# Substitutions in a nanobody against a Deinococcus PsbP domain protein

The target is a PsbP C-terminal domain-containing protein from Deinococcus.

Target sequence: MKTLHGWTVAAALTLASTALGATFTDKANGFSVTPPAGWNRGNVQGVAVIYGSPTKVDGFTPNVNVAVETLPGTISLTEYGRAGDVQFVKAIPGAKKVSSVRSTLGGYPAISQVYTGTVQGHALYFTQTFAVVGKRAYVLTGTTTPARASMLAPQMAAFVKSFRVLR

Starting nanobody, numbered sequentially rather than by an antibody scheme: QVQLQESGGGLVQPGGSLRLSCAASGRLSSDYISSWFRQAPGKEREFVATATDSDDKTFYADSVQGRFTVSRDNAKNTVYLQMNSLKPEDTAVYYCAIFTMRNPGVPRMYWGQGTQVTVSS

All structures and outcomes here are computed predictions, and none has been checked by experiment.

1. What happens to binding when the nanobody carries G to D at position 105? This CDR3 glycine hydrogen-bonds through its backbone to target T143. Predicted binding deteriorates sharply, so the starting design remains the template, the best design so far and the basis for the next step. The variant has no reliable pose. A charged side chain may fit poorly where the loop approaches the target so closely.

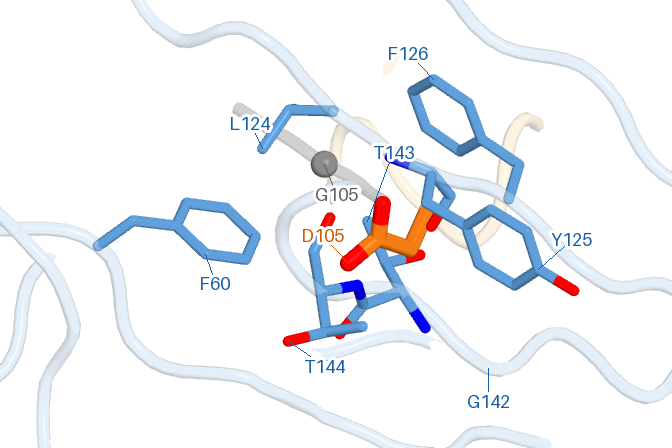
G to D at position 105, overlaid on the template's pose near target F126 and T143, with the old residue gray, the new one orange and target residues blue. Each close-up shows one of several predicted models, with close polar atoms joined by dashes; only those that persist from model to model count as bonds in the text.

2. Is P to L at position 104 positive, negative or null for affinity? This CDR3 proline rests against target Q120. The prediction is strongly negative, and the template stays. The variant cannot be placed with confidence, so contacts offer no explanation, though leucine may alter the loop's shape.

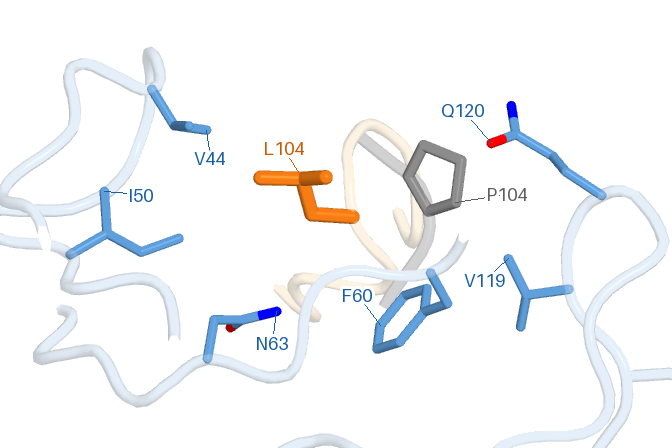
P to L at position 104, with target F60, V119 and Q120.

3. What does P to A at position 104, the same proline beside target Q120, do to binding? It greatly weakens predicted binding and is dropped. No dependable pose emerges. Since small alanine fares badly too, bulk alone is unlikely to explain the leucine result.

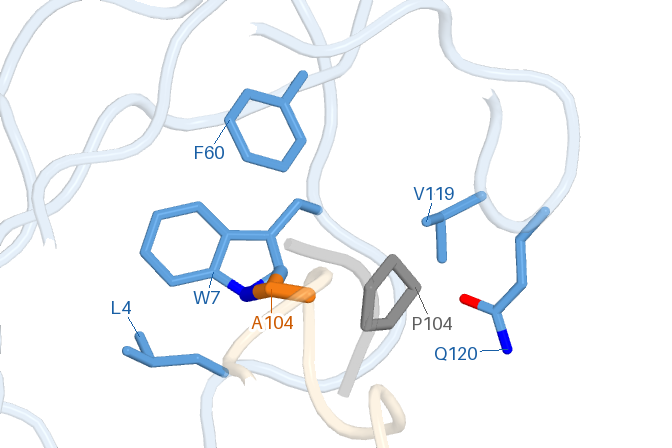
P to A at position 104, with target F60, V119 and Q120.

4. Is binding preserved with I to D at position 33 and N to R at position 103? In CDR1, I33 lies against target K90 and A91, while N103 in CDR3 touches target V44. No, modelled binding is much reduced, and neither substitution is kept. The pose is uncertain. Putting a charge into the nonpolar contact at position 33 could be costly, but either change may be responsible.

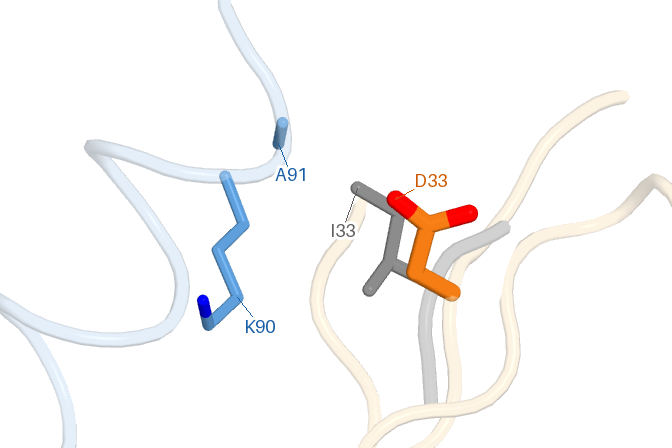
I to D at position 33, overlaid on the template's pose beside target K90 and A91.

5. What happens to binding with A to P at position 97? This alanine at the base of CDR3 only grazes target Q87. Binding is expected to deteriorate severely, leaving the template unchanged. There is no trustworthy pose, but proline removes a backbone hydrogen-bond donor and may distort the strand leading into the loop.

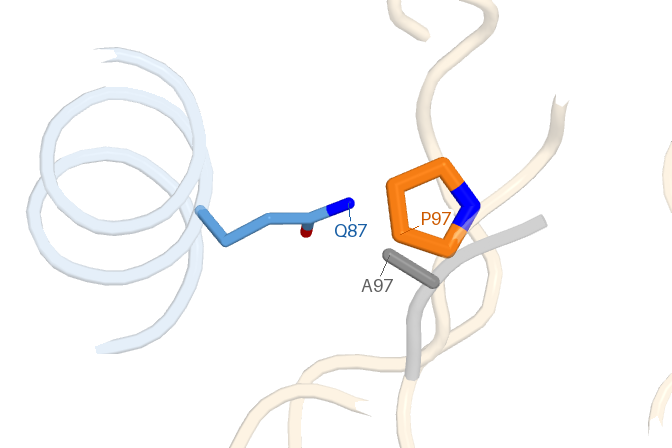
A to P at position 97, with target Q87.

6. How do A to I at position 97 and V to L at position 106 rate for affinity? Of these CDR3 residues, A97 brushes target Q87 and V106 rests on target I50. The pair is strongly negative in the prediction and is discarded. With no settled pose, crowding by one or both larger side chains is only a guess.

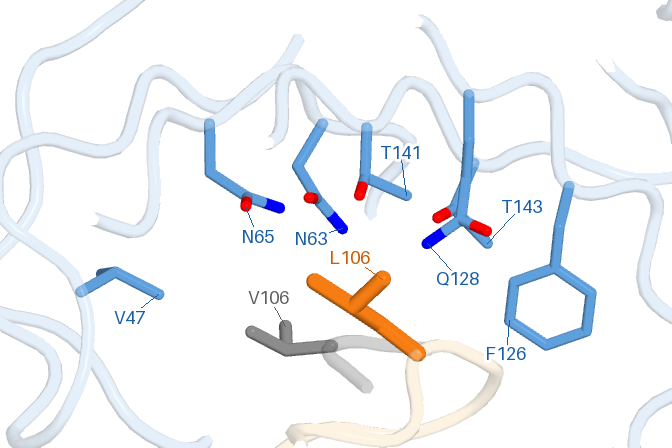
V to L at position 106, overlaid on the template's pose near target V47, N63, N65 and T141.

7. What does F to S at position 99 do to binding? This CDR3 ring lies against target Q87, F88 and A91. It weakens computed binding greatly, so F99 stays. New contacts cannot be assigned, but a small polar serine probably cannot replace the ring's broad contact with the target helix.

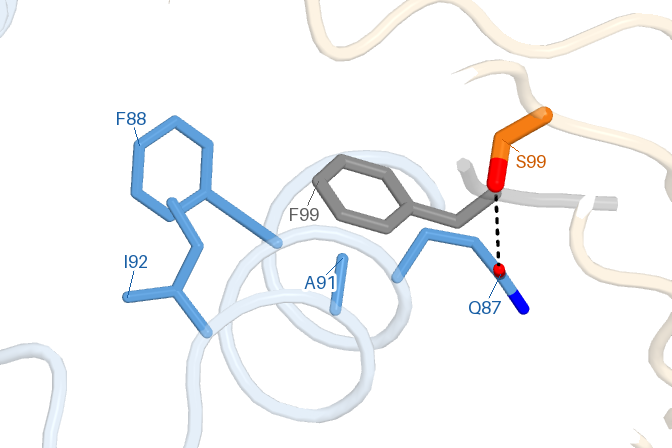
F to S at position 99, with target Q87, F88, A91 and I92.

8. Is binding preserved with P to A at position 107? This CDR3 proline nestles against target F88, F126 and T141. No, predicted binding falls steeply, and the template stands. The variant finds no convincing pose. Proline plausibly both shapes the loop and fits the aromatic patch better than alanine can.

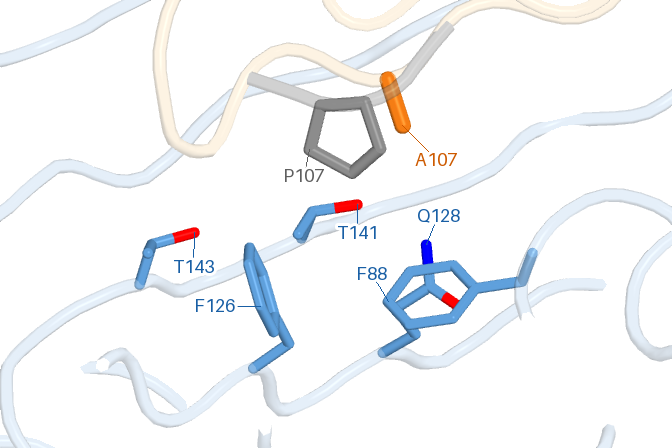
P to A at position 107, with target F88, F126 and T141.

9. What happens to binding with T to R at position 52, a CDR2 site with no consistent target contact? Predicted binding improves, and this variant becomes the template. R52 hydrogen-bonds to the backbone of target K90. The long arginine side chain probably reaches a carbonyl that threonine cannot.

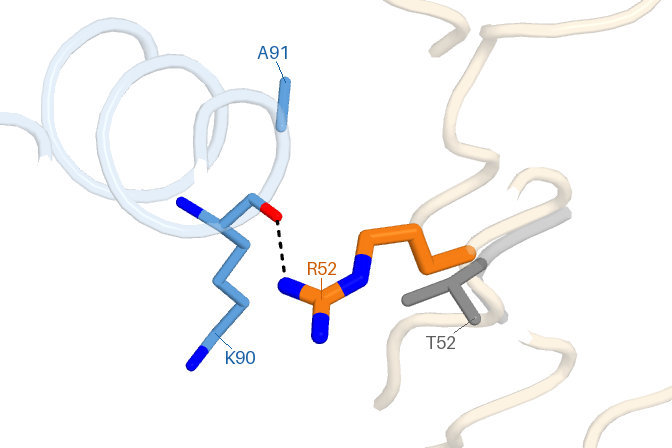
T to R at position 52, with target K90 and A91.

10. Is M to R at position 109 positive, negative or null for affinity? This CDR3 methionine touches target Y80, G84 and Q87. It is predicted to be positive and joins the template. R109 lies against target E69, forms a salt bridge with it, and hydrogen-bonds to target Y80 and Q87. Elsewhere, binder S35 and the A97 backbone gain contacts with target Q87, and binder W111 gains a hydrogen bond to target E69. Binder F47 and P107 lose their contacts with target K90 and F126, respectively. Arginine likely suits this site because it satisfies polar groups that methionine leaves unpaired.

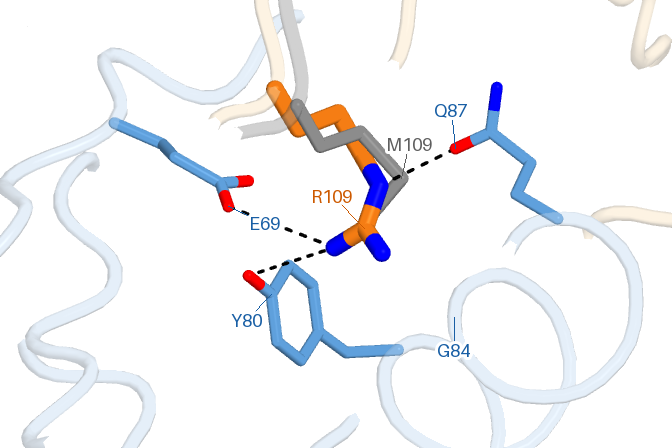
M to R at position 109, with target E69, Y80, G84 and Q87.

11. What do I to V at position 33 and R to L at position 102 do to binding? Binder I33 touches target K90 and A91, and the backbone of R102 in CDR3 hydrogen-bonds to target Q120. Together they strengthen predicted binding, and both enter the template. V33 keeps the old contacts and adds target Q87, while L102 settles against target V44 and G46. Binder P107 regains target F126, and binder P104 leaves target Q120. Binder R108 trades a hydrogen bond to the target's Q45 backbone and packing against G46 for hydrogen bonds to its G46 and V68 backbones. The loop may sit better overall, but neither substitution can be credited alone.

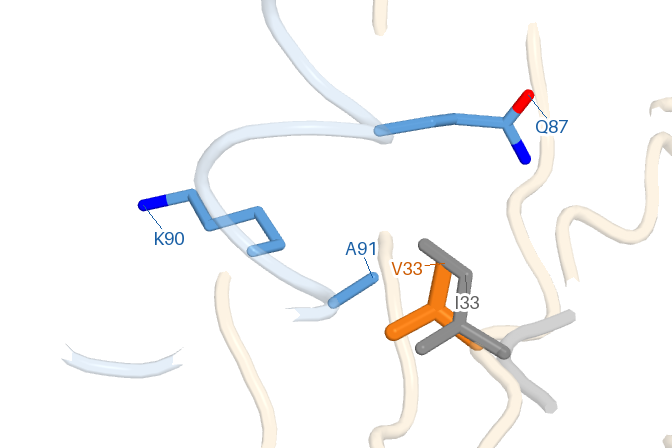
I to V at position 33, with target Q87, K90 and A91.

12. Is binding preserved with N to M at position 103? In the template, this CDR3 asparagine only skims target V44. Yes, modelled binding is essentially preserved, and the template keeps N103. Methionine touches target V44 just as lightly, although binder P104 recovers its contact with target Q120. The side chain at position 103 seems to contribute little here.

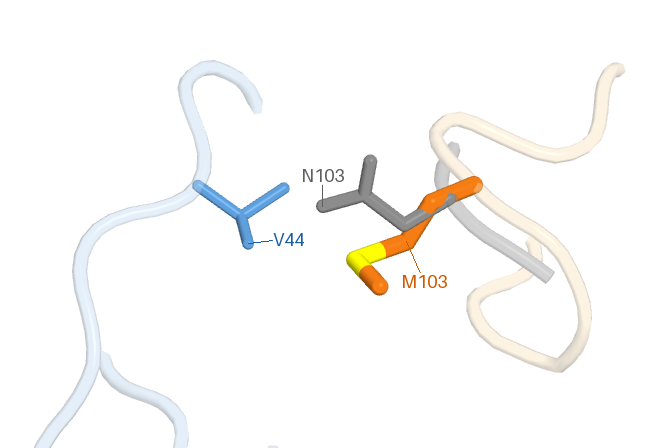
N to M at position 103, with target V44.

13. What happens to binding with F to I at position 59 and P to N at position 104? F59 in CDR2 leans on target K90, and binder P104 now rests on target F60. Predicted binding stays about level, so the template is retained. I59 hardly reaches target K90, while N104 keeps target F60 and hydrogen-bonds to the target's T61 backbone. Binder T50 and R52 gain contacts along the target helix, but binder F37 and A97 lose theirs with target Q87, and binder G105 loses its bond to target T143. Gains and losses may cancel. Proline at position 104 is thus replaceable in this setting, perhaps because asparagine offers a side-chain hydrogen bond that leucine and alanine cannot.

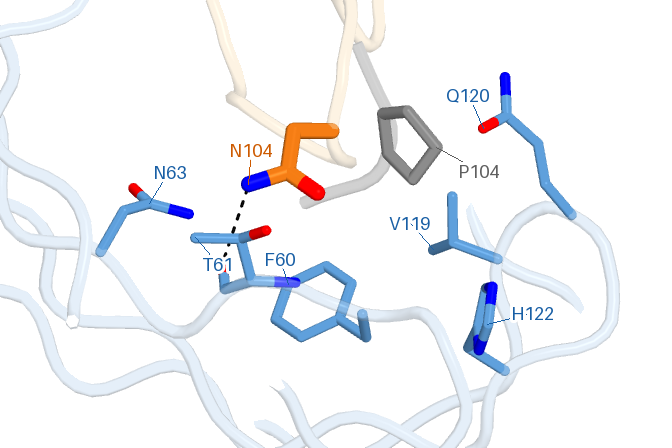
P to N at position 104, with target F60, T61 and Q120.

14. How do F to L at position 59 and G to R at position 105 rate for affinity? Binder F59 contacts target K90, and the G105 backbone bonds to target T143. The computed effect is strongly negative, and both are dropped. No reliable pose is found. Step 1 makes loss of glycine the likelier cause, although this pair does not isolate it.

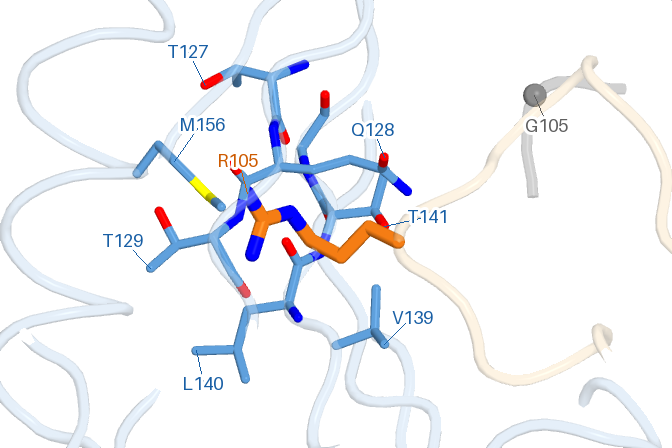
G to R at position 105, overlaid on the template's pose near target Q128, T141 and G142.

15. What do L to F at position 102 and P to M at position 107 do to binding? In CDR3, L102 touches target V44 and G46, and P107 touches target F126 and T141. They weaken predicted binding, and the template stays. F102 now meets target Q45 and G46, and M107 meets target F88 and F126. Binder R27 and P104 gain contacts, but binder M101 loses target F126 and binder G105 loses its bond to target T143. The larger residues may displace the loop, though their separate effects are unknown.

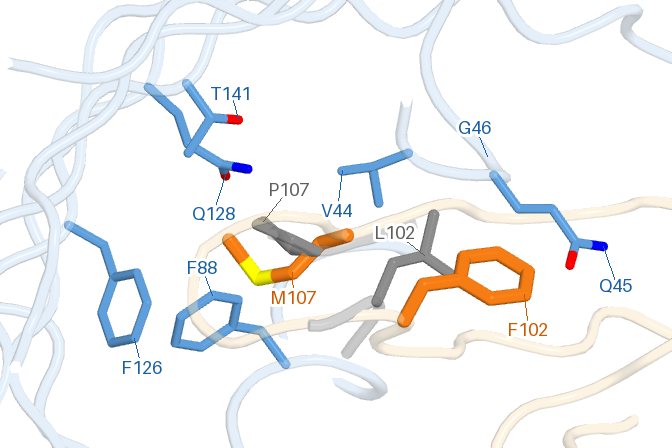
P to M at position 107 and L to F at position 102, with target V44, Q45, G46, F88, F126 and T141.

The best design overall is the template from step 11, predicted to bind far better than the start. It carries I to V at position 33, T to R at position 52, R to L at position 102 and M to R at position 109.

Final sequence: QVQLQESGGGLVQPGGSLRLSCAASGRLSSDYVSSWFRQAPGKEREFVATARDSDDKTFYADSVQGRFTVSRDNAKNTVYLQMNSLKPEDTAVYYCAIFTMLNPGVPRRYWGQGTQVTVSS

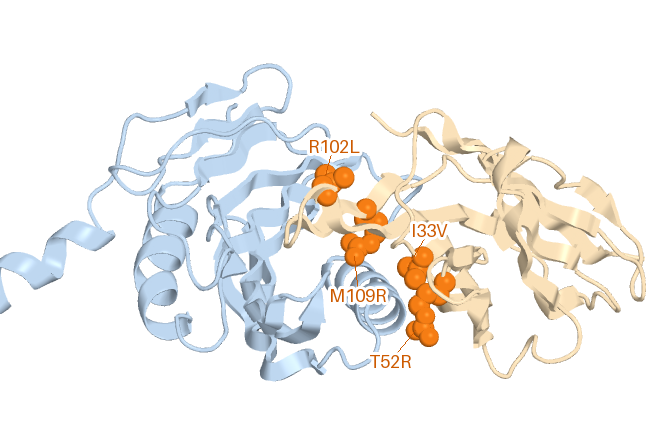
The final complex, with the target pale blue, the binder pale orange and side chains that differ from the start as orange spheres.

The predictions favor a binder that combines nonpolar packing with well-placed arginines. Binder F99, M101 and P107 cover the target's hydrophobic surface around F88, I92 and F126. Arginine at position 109 pairs with target E69, Y80 and Q87, and arginine at position 52 reaches the target's K90 backbone. Valine at position 33 and leucine at position 102 are favored as a pair. Framework residues F37, E44, R45 and W111 also contact the target, though no step varies them.

The predictions argue against shrinking binder F99 or P107, replacing G105 with a charged residue, or putting proline at position 97. Position 104 favors proline over leucine or alanine, with asparagine tolerated in the one combination tried.